Substitutions in a minibinder against a STAS/SEC14 domain-containing protein

The target is a STAS/SEC14 domain-containing protein from Verrucomicrobiota, and the binder is a minibinder of 80 residues.

Target sequence: MPFEYSWEERGFYCRFWGEVPEWEIKAKNVNFSNDPRCDDCLYQILDGTDIDAFILPAQGITKIASNDIGMCAYLKSLSVVLVGTKPEVRDVFQQYVSTCLRMNITWKFHICETLEQARKWLKQQEKVRSREKNPNANSKLENRT
Starting binder sequence: MTRREERLWKVLAGRLYDKVDDEDAELIIALLEAKDEDERRAMLAKLRNSPDQSDIVRRAIDVLSDPDDEDAIAEAIREL

The predicted pose of the binder on its target:
């Protein structure tokens, strides 16, 4: 039961559907961490629009979050948005996010209902990041060539 | 260490977090935050000497202790 993923200019998009077992999530994490393009990523989209259910063992969310401890130590800044059409799916995403925050993972997380909402949130994160990096230049660009 | 080796090393170390007890999980965090090779070796030595480690955890600690084998790191990640 495969998932899909693609690299974007500034991010990583992945899509799951149907019943999603733990090994697919592990495979996605391997594909992300093994590719040098992750070094330049600002965001990851977990598109679960078509997810019906997760098939996870009792500690499955903890195992997934533990993988992200190591990845967060390497890639300290990442915006992660999780898209779930079904409330049951968003509940699992909330458990994952709460577990990550309890583990002091420093990524920024957002859960939403549609991919369109996810893209809007990512645009806002890009604006916030630009202000934090260059706070004195947000209104003075007329002297640039 | 190459950027790919460093990335995979940190992923492997982080995957041990849910495979060890709470005291060793804190050592994993300290290992990931270590600022030099001496601190890394000290944390790995403490993890190696911890009682009741499973064989798969011991093998992962051995791989983390010898970071020059990038393919071994990738295989250890797949096994956990």

Every structure and every outcome described here was computed, not measured, and none of these effects has been checked at the bench.

The first round made one substitution in the starting design, G14L, and the modelled interface deteriorated sharply. G14 sits on the binder's first helix, where it only grazed the target's S66 and G70. With leucine there, the model no longer settled on a confident placement of the binder, so there are no new contacts to compare. A likely reason is size: glycine has no side chain, and leucine needs room that a close approach of the helix may not leave. The starting design remained the template, meaning the best design so far, on which each round builds.

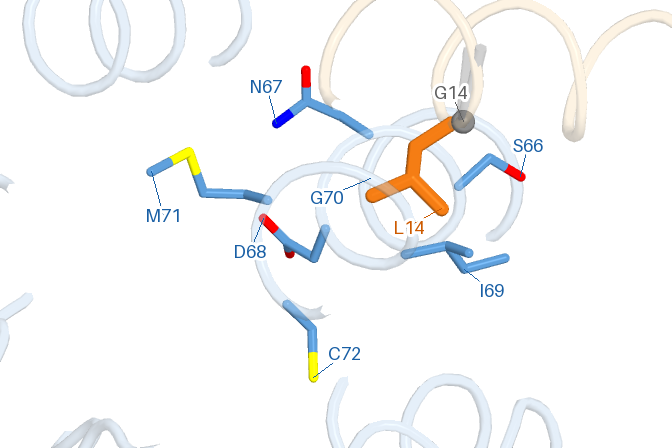
Close-up of G14L, with the old side chain gray, the new one orange and target residues including S66, I69 and G70 blue; the variant is laid onto the earlier design's pose. These views use one predicted model apiece and draw its polar contacts as dashes; a bond that most other predictions lack is treated as absent in the text.

Next came V11T, and the predicted effect was strongly negative. V11, also on the first helix, had packed against the target's M71. T11 lost that contact and kept only light touches on the target's S33 and G70. Threonine is close to valine in size but carries a polar hydroxyl, which probably suits a methionine neighbor less well than a purely greasy side chain does. The template stayed unchanged.

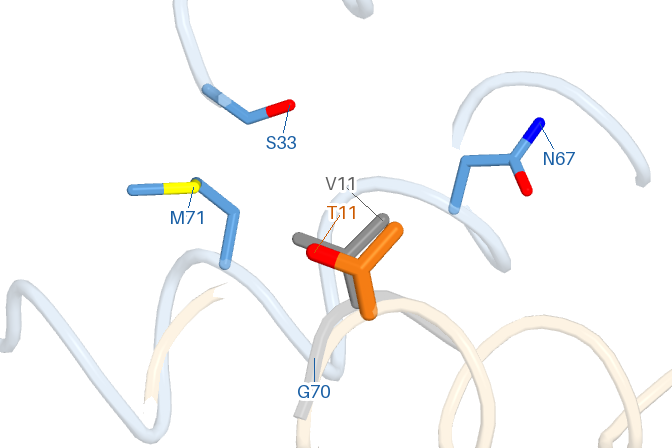
Close-up of V11T beside target residues S33, N67, G70 and M71.

The third round paired two substitutions on the first helix, V11Q and D18Y. Together they made the modelled interface much worse, and the template was kept. In it, V11 packed against the target's M71, while D18 lay against the target's K63 and S66. The variant had no reliable predicted pose, so neither new side chain can be assigned contacts. Glutamine is polar and longer than valine, which may have disturbed the contact with M71, but the round cannot separate its effect from that of the tyrosine.

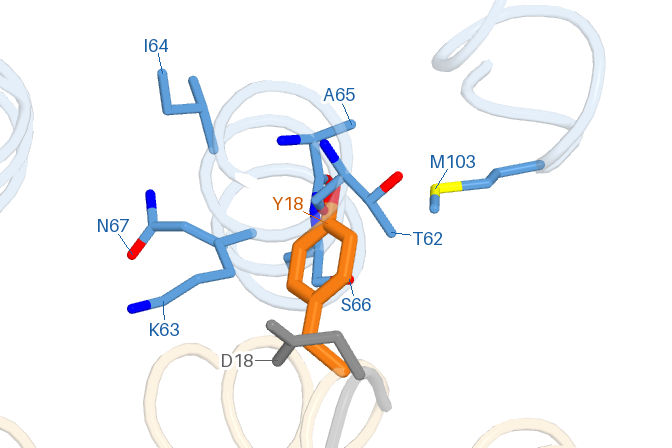
Close-up of D18Y near target residues T62, K63, S66 and M103, with the variant laid onto the earlier design's pose.

L8H followed, and here the modelled interface improved. L8 is on the first helix, at the edge of the contact area, where it brushed the target's S33 and N34. H8 touched the same two residues just as lightly, while K10 of the binder lost its packing against the target's G70. The contacts therefore do not account for the gain. One possible reason is polarity, since histidine is better matched than leucine to a serine and an asparagine. The design with H8 became the new template.

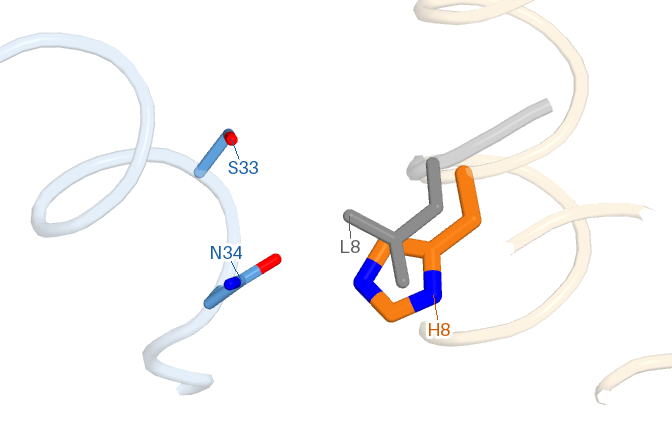
Close-up of L8H beside target residues S33 and N34.

The fifth round tested K10H, and the predicted effect was negative. K10, on the first helix, had packed on the target's A73 and Y74, and its side chain had hydrogen-bonded to the backbone of A73. H10 still packed on both residues and added G70, but the hydrogen bond was gone. Elsewhere, the binder's R3 gained packing on the target's D39, and Y17 gained packing on S66. Since packing was kept or extended, the missing hydrogen bond is the plausible cost. The template kept its lysine.

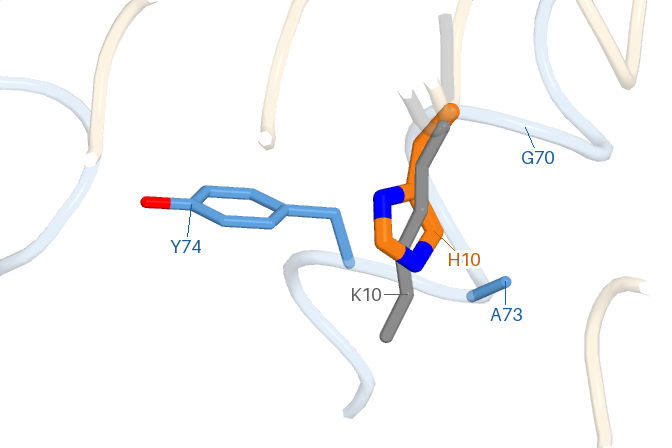
Close-up of K10H beside target residues G70, A73 and Y74.

Two substitutions at separate points of the first helix, R3I and Y17W, made up the next round. The modelled interface collapsed, and the template did not change. R3 had hydrogen-bonded to the target's Y74, and Y17 had packed on the target's I69 and M103. No trustworthy pose was predicted for the pair. Isoleucine cannot replace arginine's charge or hydrogen bonding, and tryptophan is bulkier than tyrosine; either change could have done the damage, and this round does not say which.

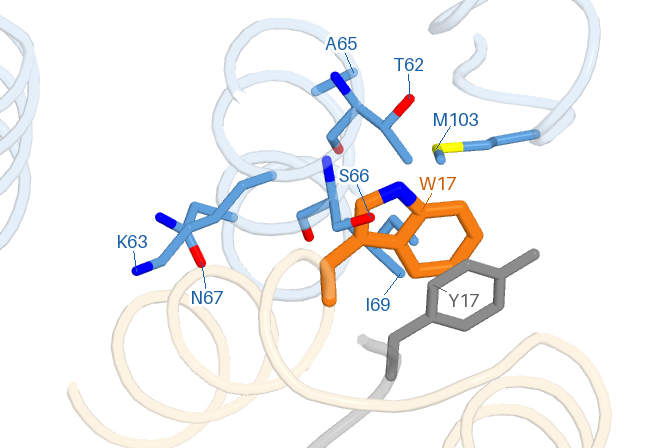
Close-up of Y17W near target residues S66, I69 and M103, with the variant laid onto the earlier design's pose.

R3K and D18S were then combined, and the modelled interface deteriorated, though less drastically. R3's hydrogen bond to the target's Y74 gave way to faint contact between K3 and the target's D39 and Y74. At the other position, D18 had packed on the target's S66, whereas S18 packed on K63. Serine is small and uncharged, so it may have offered the target's lysine less than aspartate could, but the two substitutions were not separated. The template was retained.

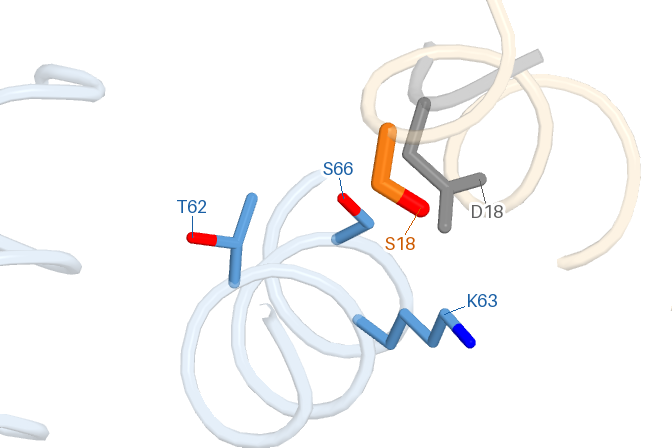
Close-up of D18S beside target residues T62, K63 and S66.

In the eighth round, R15K on the first helix was joined by I29M on the second, and the predicted effect was positive. R15 had only skimmed the target's V30 and N67, and K15 ended up near the target's K26, a like charge that should not help. I29 had made slight contact with the target's I69, while M29 packed firmly against it. R3 also gained packing on the target's D39. The contacts point toward the longer, flexible methionine as the more likely source of the gain, although the pair was tested only together. Both substitutions entered the template.

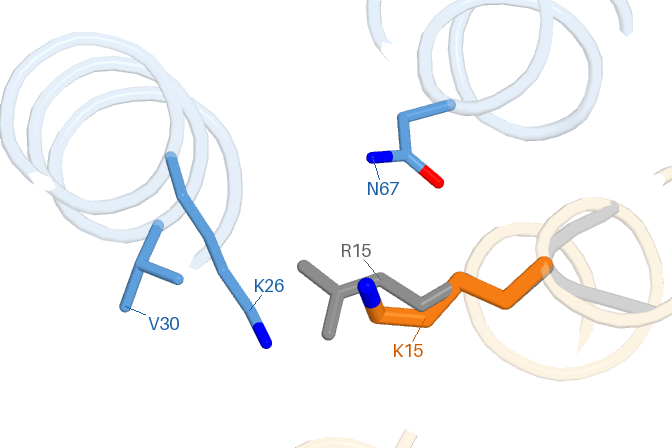
Close-up of R15K beside target residues K26, V30 and N67.

K19Q left the prediction essentially where it was. K19, on the first helix, had sat near the target's K63, positive beside positive. Q19 removed that clash of charges and merely touched K63. Around it, K15 gained a hydrogen bond to and packing on the target's N67, E33 gained a salt bridge with the target's K76, and L32 lost its packing on G70. Relief of the repulsion may have been too small to register at such a loose contact. The template kept K19.

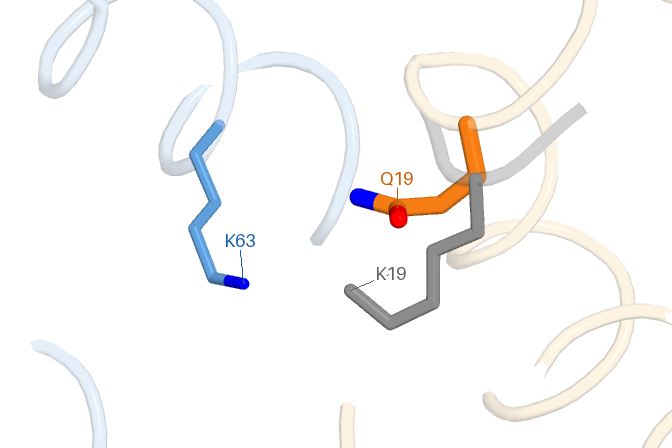
Close-up of K19Q beside target residue K63.

K10H returned in the tenth round, now in the updated template, and the modelled interface again deteriorated. K10 had packed on the target's G70, A73 and Y74 and hydrogen-bonded to the backbone of A73. H10 packed on the same three residues without that hydrogen bond. The repeat strengthens the earlier inference that histidine keeps the surface contact but loses something lysine supplies. Lysine stayed in the template.

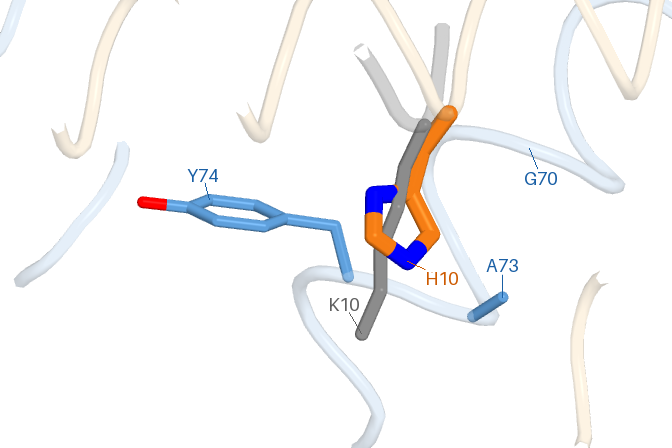
Close-up of K10H in the updated template, beside target residues G70, A73 and Y74.

The same position was then changed to an acid, K10E, with a strongly negative predicted effect. The model gave no dependable pose, so what became of the contacts with the target's G70, A73 and Y74 is unknown. Glutamate is shorter than lysine and reverses its charge, and either property could explain why it fared worse than histidine had. The template was left alone.

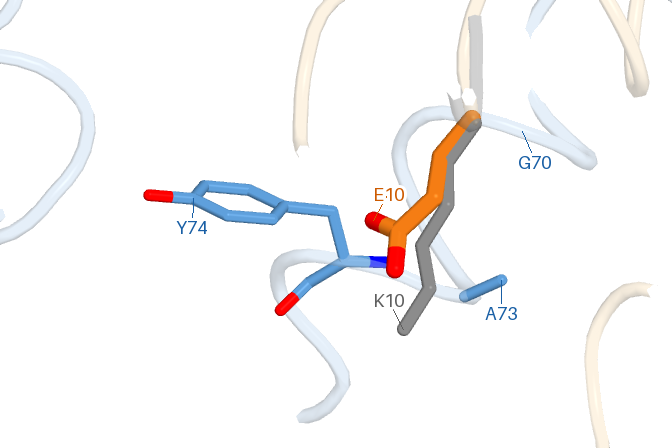
Close-up of K10E near target residues G70, A73 and Y74, with the variant laid onto the earlier design's pose.

R3E and E6Q, near the start of the first helix, were introduced together, and the modelled interface became far worse. In the template, R3 packed on the target's D39 and formed a salt bridge with it, while E6 packed on the target's Y74. The variant's placement was too uncertain to read contacts from. Glutamate at position 3 would put a negative charge near the negative D39, a likely source of repulsion. The part played by E6Q remains unknown, and the template stood.

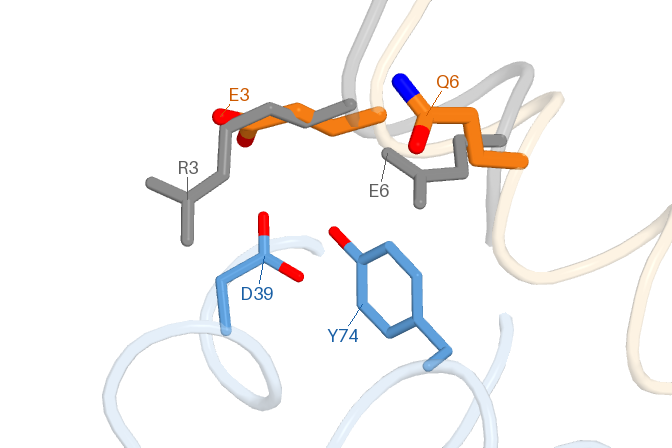
Close-up of R3E and E6Q beside target residues D39 and Y74.

Y17F, a substitution that removes only a hydroxyl group, had a negative predicted effect. Y17 had packed on the target's S66, I69 and M103, and F17 packed on exactly the same three. The one recorded change lay elsewhere, where K15 was no longer close to the target's K26. The contacts do not explain the loss; the missing polar group is the obvious suspect, though no hydrogen bond from it had been seen. Tyrosine was kept in the template.

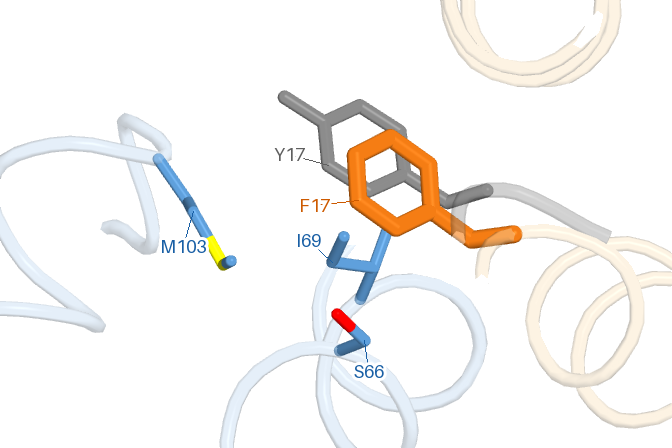
Close-up of Y17F beside target residues S66, I69 and M103.

The fourteenth round combined K15E with M29V, and the modelled interface deteriorated. E15 actually looked better connected than K15: instead of sitting near the target's like-charged K26, it hydrogen-bonded to and packed on the target's N67. V29, by contrast, lost the packing that M29 had made on the target's I69. Valine is shorter than methionine and may simply not reach. That makes position 29 the likelier culprit, without proving it. The template kept K15 and M29.

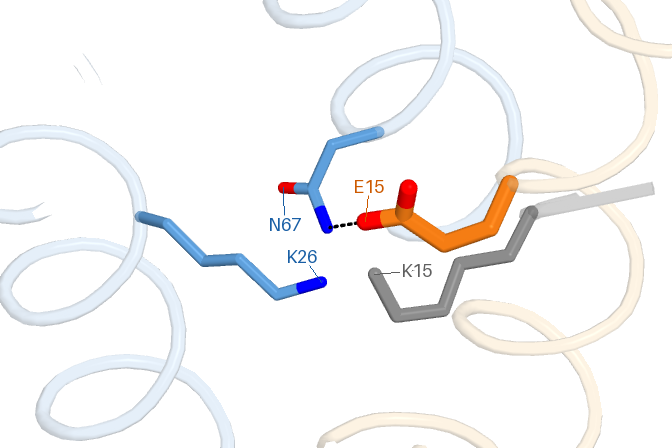
Close-up of K15E beside target residues K26 and N67.

With D18I, the modelled interface improved. D18 had packed only on the target's S66, whereas I18 packed on T62, K63 and S66. Some contacts were lost elsewhere: R7 no longer packed on the target's S33, K10 gave up its hydrogen bond to the backbone of A73, and K15 moved away from K26. E33 gained a salt bridge with the target's K76. The broader contact made by the greasy isoleucine, including any with the carbon chain of K63, probably outweighed the losses. I18 was carried into the template.

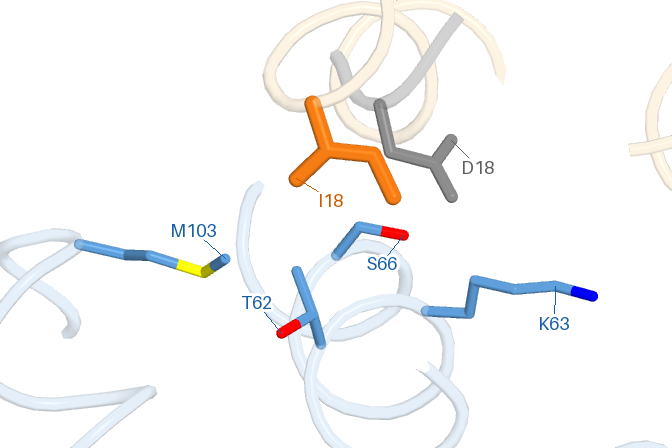
Close-up of D18I beside target residues T62, K63, S66 and M103.

R78K, on the binder's fifth helix, made no appreciable difference. Both R78 and K78 just reached the target's K26. The substitution keeps the positive charge at a position with very little contact, so a flat result is unsurprising. The template retained arginine.

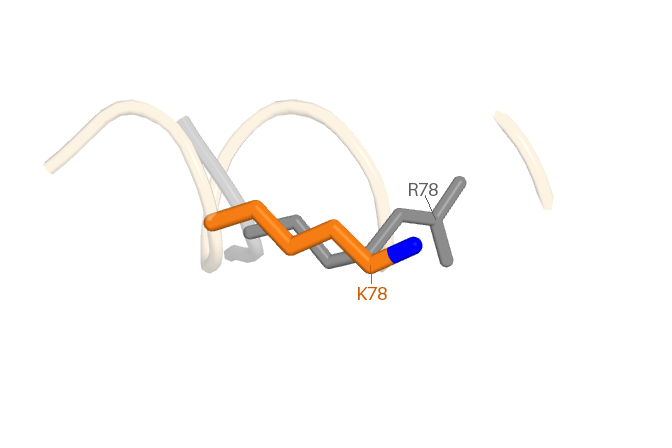
Close-up of R78K, where no target residue is close enough to be drawn.

R3K was then tested alone, and the prediction barely moved. R3 had formed a salt bridge with the target's D39; K3 made only light contact with D39 and Y74. Lysine keeps the positive charge near D39, which may be enough here even without a defined salt bridge. The template again kept arginine.

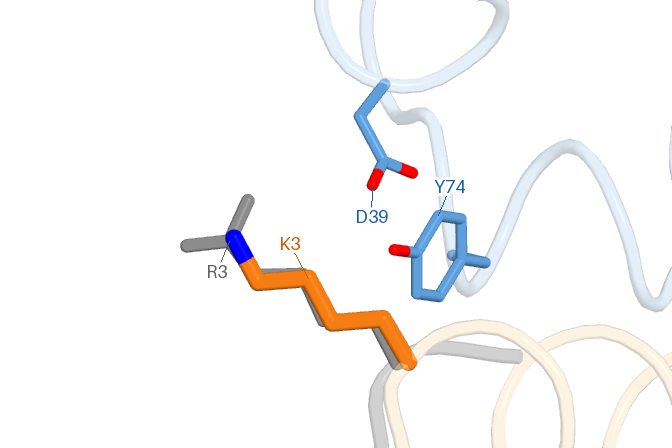
Close-up of R3K beside target residues D39 and Y74.

The best design overall was therefore the one that entered the template with D18I. It differs from the starting design by L8H, R15K, D18I and I29M, and its modelled interface is much improved over the start, with a confident predicted pose. In this final model H8 packs on and hydrogen-bonds to the target's N34, a contact not seen when histidine was first introduced.

Final binder sequence: MTRREERHWKVLAGKLYIKVDDEDAELIMALLEAKDEDERRAMLAKLRNSPDQSDIVRRAIDVLSDPDDEDAIAEAIREL

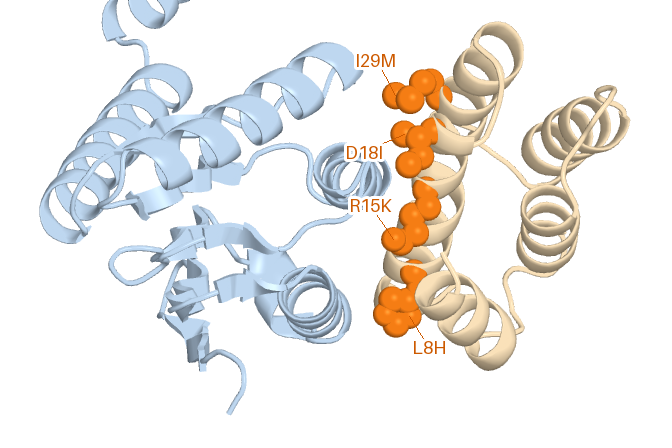
The whole final complex, with the target pale blue, the binder pale orange and the side chains that differ from the start shown as orange spheres.

Taken together, the predictions favor a binder whose first helix carries most of the interface, with support from the second. Position 11 wants a compact greasy side chain against the target's M71; threonine alone was strongly unfavorable. Position 17 wants tyrosine over I69 and M103, since even phenylalanine did worse. Position 18 favors isoleucine, which spreads over T62, K63 and S66, while serine and tyrosine there appeared only in unsuccessful pairs. Position 10 favors lysine over histidine or glutamate along G70, A73 and Y74, although its hydrogen bond to the backbone of A73 is not indispensable, because the final design lacks it.

At the edges, position 3 should stay positive near D39: lysine alone served about as well as arginine, and the pair containing glutamate did far worse. Position 8 favors histidine over leucine near N34. On the second helix, methionine at position 29 is the better guess for reaching I69, though it was never tested by itself. Positions 19 and 78 tolerated the changes made, so they offer little leverage. What to avoid, on these predictions, is bulk at position 14, polar side chains against M71, and negative charge at position 10 and probably at position 3.